A glutamate on a helix of the target, a plasmid stabilization protein from Enterobacterales, lies where an acidic surface meets the aromatic side chains of an exposed strand. The nanobody examined here spans both elements. All structures and binding effects described are computed, and none has been measured. Numbering runs sequentially along each chain and follows no antibody scheme.

Target sequence: MVASAVVFIYSDTAKMTMQTIAYFLRSHQIEPRPVLEKILDEFEEKTRVFSAGSPICAELLALGCAKYRECNTADGYRVLYSINDKEKVIYVHAVLSQRQNIANLLFNRILEWQR

Starting nanobody: DVQLVESGGGLVQPGGSLRLSCAASGFTVNDYGMGWFRQAPGKEREFIGGISKGSDTYYYAVSVKGRFTISRDNSKNTLYLQMNSLRPEDTAVYYCAANEGWYPWWLKDEAYWGQGTLVTVSS

Folding the sequences together gives this model.
């Protein structure tokens, strides 16, 4: 009767990174909502079909962390996520342009949580 | 015209449960992204969770995952928030929101809002 549900958890960091993209787009007189919705539509569709279909984030793997996957969208954005296969829960950690440094972002977050 | 009316708020003891309803009129709830927000005194309005238009995709804030459940009854044109294992920090005015755009954290912009319903968790 009820179709299978997919659950997405967008972290505070993911929301902050999307807000940063929105500020940049507004500063160039581009409406951010259609751009961000297109990013998320592409990401959520791909991960709903096959959540483990994106490669592990190479920058974080080089630092010894294999937890995070990276979905690269057609418009040049990167969605960093992880999955919980048993619960079909997808955790979205950041949405970045190709120029943003994932390693510095996550290193600062890791340091904050360890404190 | 579009209208959202929350109900079900009240006083509840820590560890208790409460079910909020958001009755919609002027649109079909399945055609809109909908969500719940809350605002405690002196704090910014906080996204709690939401549901996408046209699909069974659910969103939850980390702070409420596992305790709160969103559901939608299309035959009653109503969105629900089931709150379990309530804590004093869940005390807030709870708002229902709807928007043709459907990602819950920017429903604030160009969203339709209800009037809010107060939830107080206290012994």

In the starting design, binder Asp56, Tyr58 and Tyr60 pair through their backbones with the target strand at Val6 and Phe8. Binder Tyr59 rests against target Phe8 and Tyr10 and hydrogen-bonds to the glutamate, Glu44. CDR3 covers the target's helices, from nonpolar Met18, Leu36 and Leu40 to charged Arg33, Glu37 and Asp41. Each mutant is made from, and compared with, the current lead, initially this design.

Relative to the starting design, D56E+W106Q weakens the predicted association. Binder Glu56 keeps the backbone hydrogen bond to target Val6, whereas Gln106 loses the contacts that tryptophan makes with target Met18, Leu36, Glu37 and Leu40. A polar amide probably suits this largely nonpolar patch poorly, although the two substitutions are not tested separately.

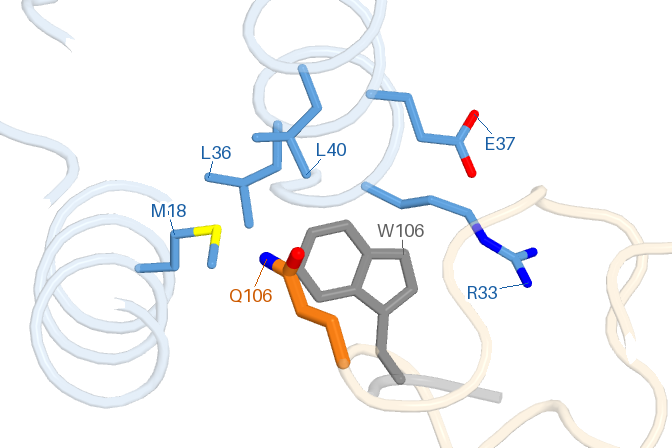
W106Q beside target Met18, Arg33, Leu36, Glu37 and Leu40, with the old side chain gray, the new one orange and target residues blue. Each close-up shows one of several predicted models, with close polar atoms joined by dashes; the discussion ignores those that don't recur across predictions.

The mutant S52K+W102K ranks better in predicted binding. Binder Ser52 has no lasting contact and Trp102 only grazes the target, but Lys52 forms a salt bridge with target Glu44 and Lys102 with target Asp41. Complementing this acidic surface plausibly outweighs both the nearness of Lys52 to target Arg48 and the loss of contact between binder Trp106 and target Leu40. This mutant becomes the current lead.

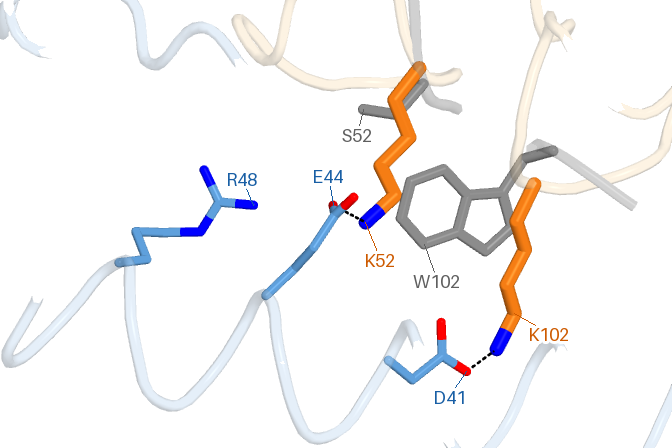
S52K+W102K with target Asp41, Glu44 and Arg48.

According to the model, Y59K+Y103V probably lowers affinity sharply. In the lead, binder Tyr59 bridges the target's strand and helix, while Tyr103 lies along target Glu37, Leu40 and Glu44 and hydrogen-bonds to Asp41. With both rings replaced, the nanobody cannot be placed reliably, so the loss cannot be traced to particular contacts.

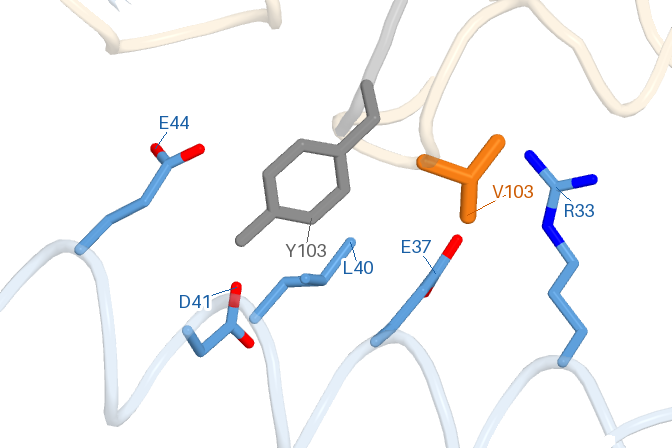
Y103V, overlaid on the earlier design's pose, with target Arg33, Glu37, Leu40, Asp41 and Glu44.

When the binder is altered by K52N, its modelled grip loosens greatly. The shorter, neutral asparagine scarcely reaches target Glu44, and binder Lys102 and Tyr103 each lose some contact with target Asp41. This single substitution suggests that the salt bridge from Lys52 is worth more than any repulsion from target Arg48.

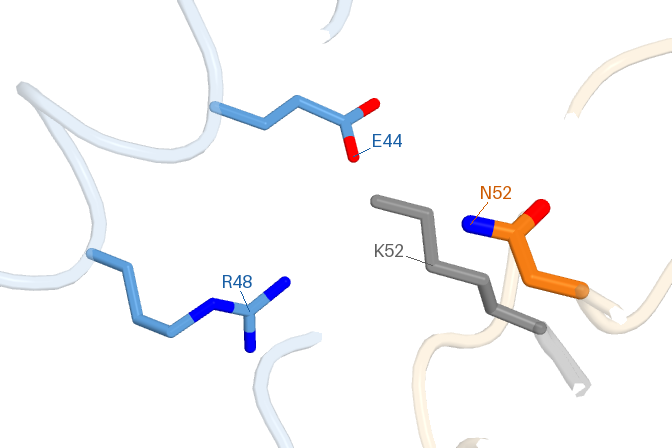
K52N with target Glu44 and Arg48.

The computed verdict on Y103L+L107T is much reduced binding. Binder Leu103 lies against target Leu36, Glu37 and Leu40, but gives up the tyrosine's hydrogen bonds and its reach to target Glu44. Binder position 107 only brushes target Arg33 before and after, making removal of the tyrosine the likelier cause, though an unproven one.

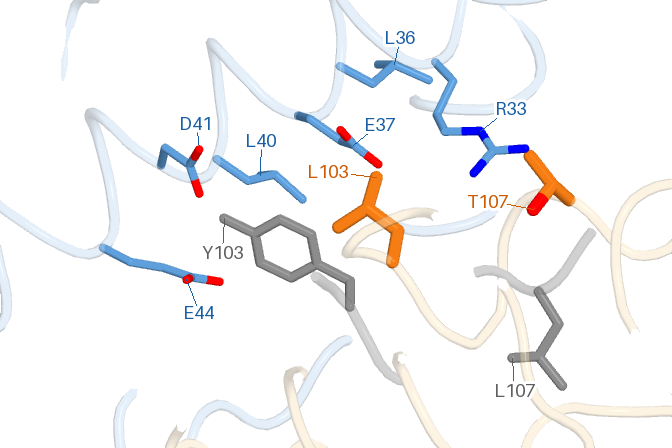
Y103L+L107T with target Arg33, Leu36, Glu37, Leu40, Asp41 and Glu44.

Relative to the current lead, G101Y leaves the predicted association about the same. The glycine hardly meets target Arg33, whereas the tyrosine rests against it and forms a hydrogen bond. These added contacts bring no evident benefit, and the substitution is not carried forward.

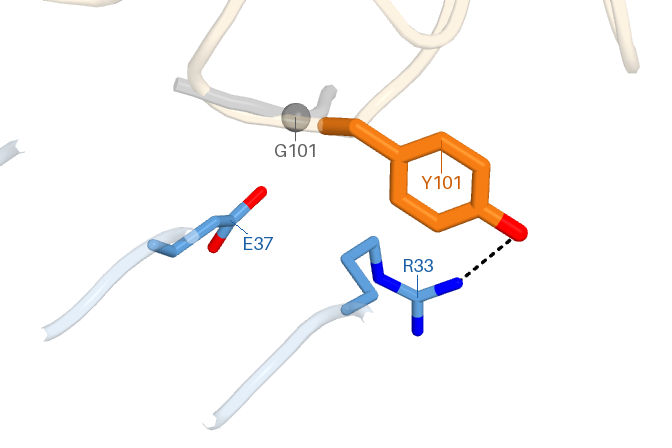
G101Y with target Arg33 and Glu37.

The mutant T57L+Y59I is predicted to bind worse than the lead. Binder Leu57 stays on target Phe8 and trades the threonine's hydrogen bond to target Arg48 for contact with Glu44. Binder Ile59 retains only target Tyr10, losing Phe8 and Glu44. A short branched side chain may be unable to span strand and helix as tyrosine does, but either substitution could contribute.

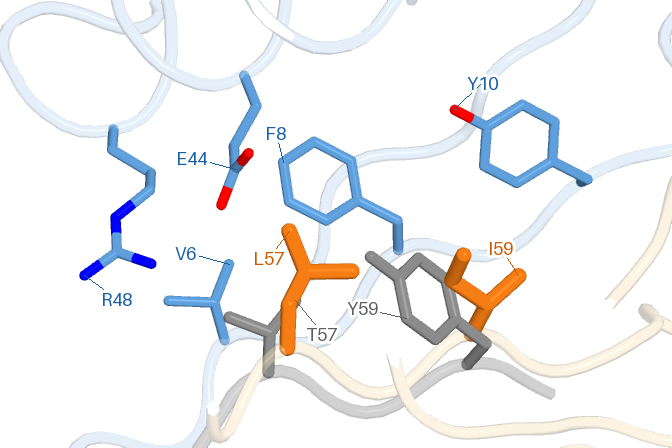
T57L+Y59I with target Val6, Phe8, Tyr10, Glu44 and Arg48.

In the model, Y59D+L107Y probably lowers affinity by a wide margin. No dependable binding arrangement emerges, so any explanation rests on the lead's structure. There, aspartate would remove the ring lying on target Phe8 and Tyr10 and bring a negative charge near Glu44. The part played by binder Tyr107 is unknown.

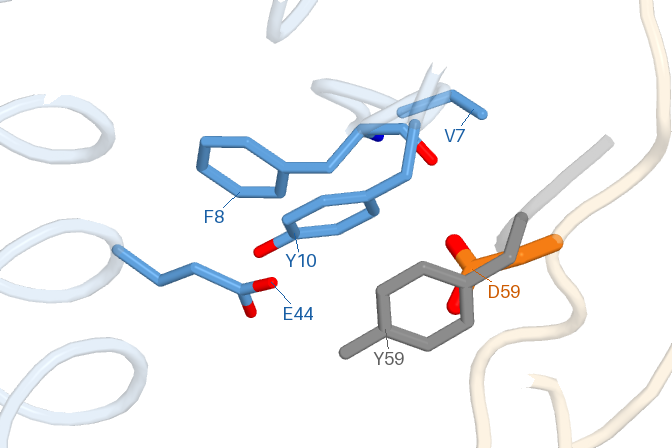
Y59D with target Val7, Phe8, Tyr10 and Glu44.

With K102Y, the binder's computed grip stays much as it was. The salt bridge to target Asp41 disappears and the tyrosine only skims target Glu37 and Asp41, while binder Tyr103 settles against that aspartate. Of the two lysines introduced together, Lys52 therefore appears the more important. The lead retains Lys102.

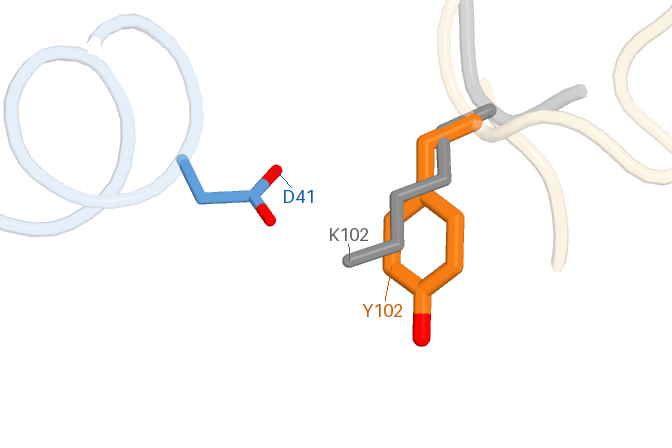
K102Y with target Asp41.

For Y58T, the predicted verdict is essentially unchanged binding. Binder Tyr58 touches target Ala5 and pairs with the backbone of Val6 and Phe8, whereas threonine makes no persistent contact. The contacts do not explain why this loss is tolerated, and the lead remains as before.

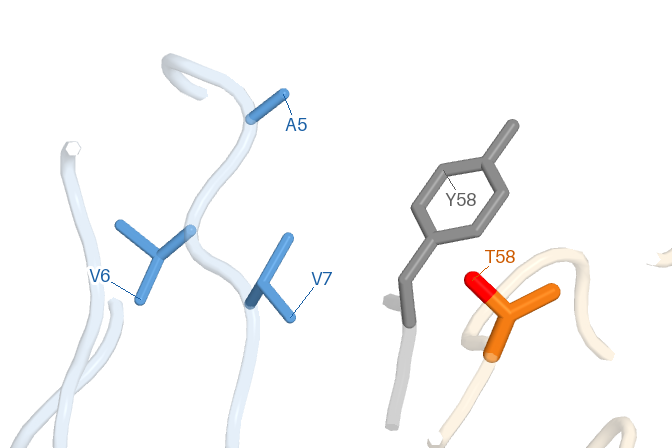
Y58T with target Ala5, Val6 and Val7.

Compared with the current lead, Y59R+K102P greatly weakens the predicted association. The mutant lacks both the tyrosine that lies on target Phe8 and Tyr10 and the lysine that pairs with target Asp41, and its placement is uncertain. Arginine may be a poor substitute for the ring despite the nearby target Glu44, and proline may distort CDR3.

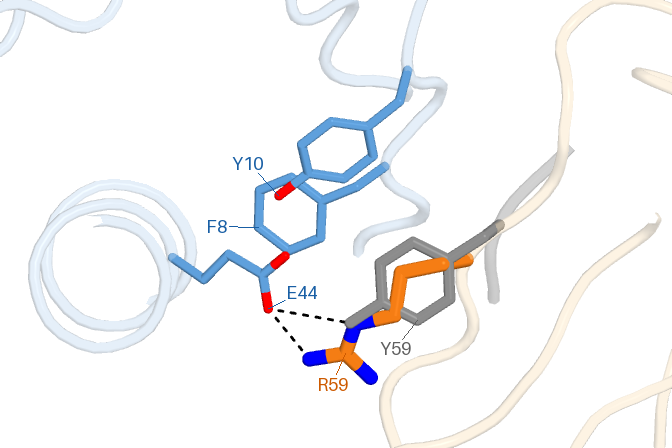
Y59R with target Phe8, Tyr10 and Glu44.

The mutant W106L ranks far better in predicted binding and becomes the current lead. Leucine contacts target Met18 and Leu36, just as tryptophan does. Elsewhere, binder Phe47 reaches target Lys15 and binder Glu110 gains a salt bridge with target Arg26, while binder Thr57 and Tyr58 lose some strand contacts. A smaller side chain that is still nonpolar may let the nanobody seat more closely against the helices.

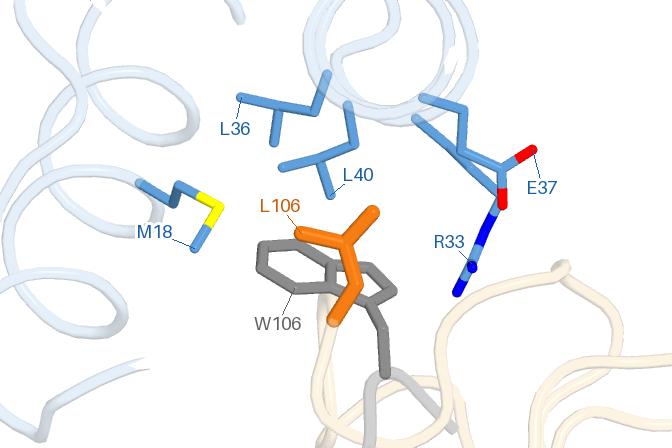
W106L with target Met18, Arg33, Leu36, Glu37 and Leu40.

The model indicates that Y58L+W105Q probably raises affinity. Binder Tyr58 has only marginal contact in the lead, and Leu58 restores backbone pairing with target Val6 and Phe8, accompanied by renewed strand contacts from binder Thr57 and Tyr60. Binder Gln105 gives up the tryptophan's contacts with target Lys15 and Met18 but stays on Tyr10 and hydrogen-bonds to it. Either change could account for the gain, and both pass into the current lead.

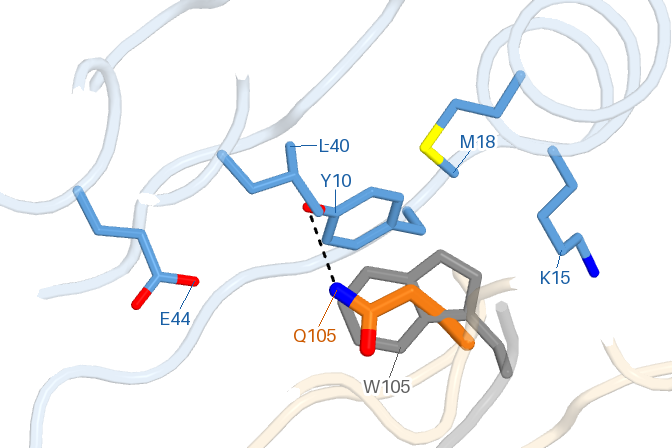
W105Q with target Tyr10, Lys15, Met18, Leu40 and Glu44.

Altering the binder by Y103F+L107Q keeps its modelled grip roughly level. Binder Phe103 still lies on target Glu37, Leu40 and Asp41, without the tyrosine's hydrogen bonds. Binder Gln107 largely withdraws from target Pro32, Arg33 and Leu36, which the leucine now covers in the lead. The ring at position 103 thus seems to matter more than its hydroxyl. Neither substitution is kept.

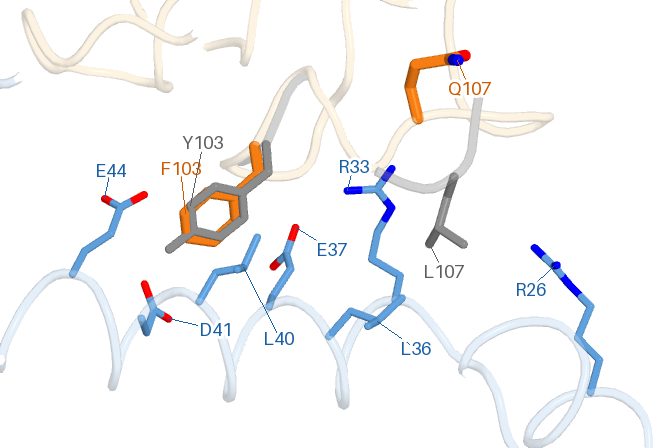
Y103F+L107Q with target Arg26, Arg33, Leu36, Glu37, Leu40, Asp41 and Glu44.

The computed verdict on N99L+Y103K is strongly reduced binding. Binder Leu99 loses the asparagine's hydrogen bond to target Arg33. Binder Lys103 forms salt bridges with target Asp41 and Glu44, but binder Lys102 and Lys52 already engage these acids in the lead. Further charge may compensate poorly for the missing ring, although the pair does not isolate that effect.

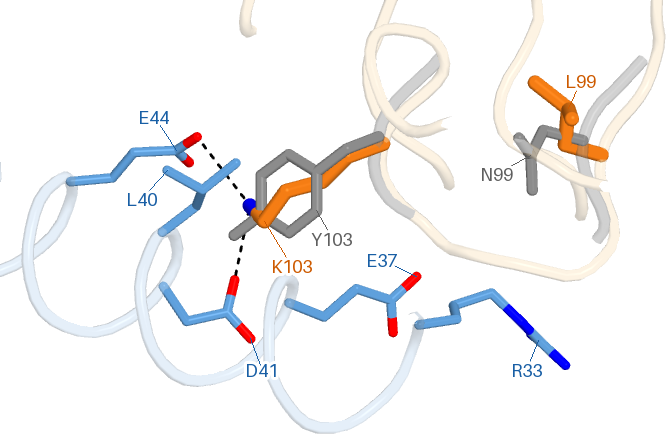
N99L+Y103K with target Arg33, Glu37, Leu40, Asp41 and Glu44.

Relative to the lead, D56Q does not appreciably alter the predicted association. Binder Asp56 no longer holds a stable contact, and glutamine merely grazes target Ala5 and Val6, consistent with a peripheral position. The aspartate stays.

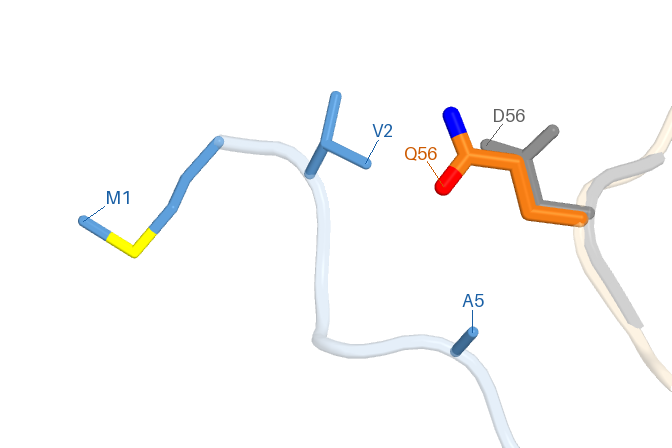
D56Q with target Met1, Val2 and Ala5.

The mutant N99M+G101S is about equivalent to the lead in predicted binding. Binder Met99 loses the hydrogen bond to target Arg33, while Ser101 touches that arginine and hydrogen-bonds to target Glu37. The changes may offset each other or may both be minor, and neither is adopted.

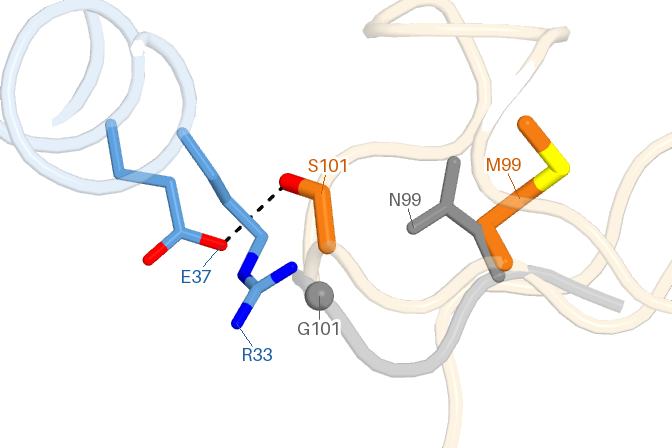
N99M+G101S with target Arg33 and Glu37.

The best design of the series carries S52K+Y58L+W102K+W105Q+W106L. It is predicted to bind far better than the starting nanobody, and its interface is modelled with confidence.

Final nanobody: DVQLVESGGGLVQPGGSLRLSCAASGFTVNDYGMGWFRQAPGKEREFIGGIKKGSDTLYYAVSVKGRFTISRDNSKNTLYLQMNSLRPEDTAVYYCAANEGKYPQLLKDEAYWGQGTLVTVSS

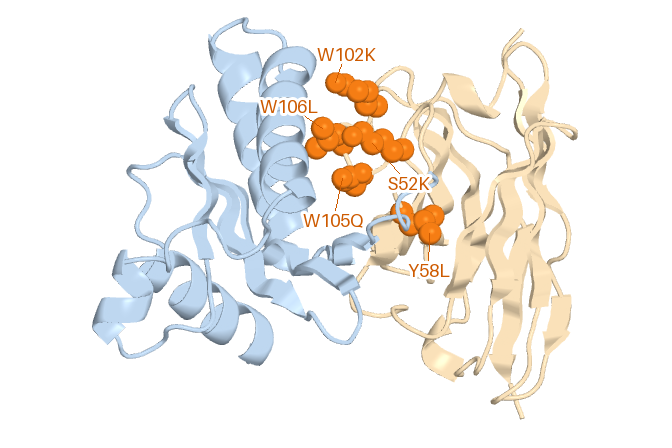
The whole final complex, with the target pale blue, the binder pale orange and side chains that differ from the start shown as orange spheres.

The predictions favor a binder that pairs with the target strand at Val6, Phe8 and Tyr10, here through the backbones of Leu58, Tyr60 and Val62, while covering the adjacent helices. Binder positions 52, 59, 103 and 106 appear to carry the interface. Single substitutions support a lysine at 52, facing target Glu44, and a leucine in preference to tryptophan at 106, against target Met18 and Leu36. Paired substitutions point less directly to tyrosine at 59, an aromatic ring at 103, and the combination of Leu58 with Gln105. Binder positions 56, 101 and 102 tolerate change, and added contacts there need not help. The predictions disfavor a short neutral residue at 52 and, with the caution due to paired changes, a polar side chain at 106 or a charged or aliphatic replacement for the ring at 59 or 103.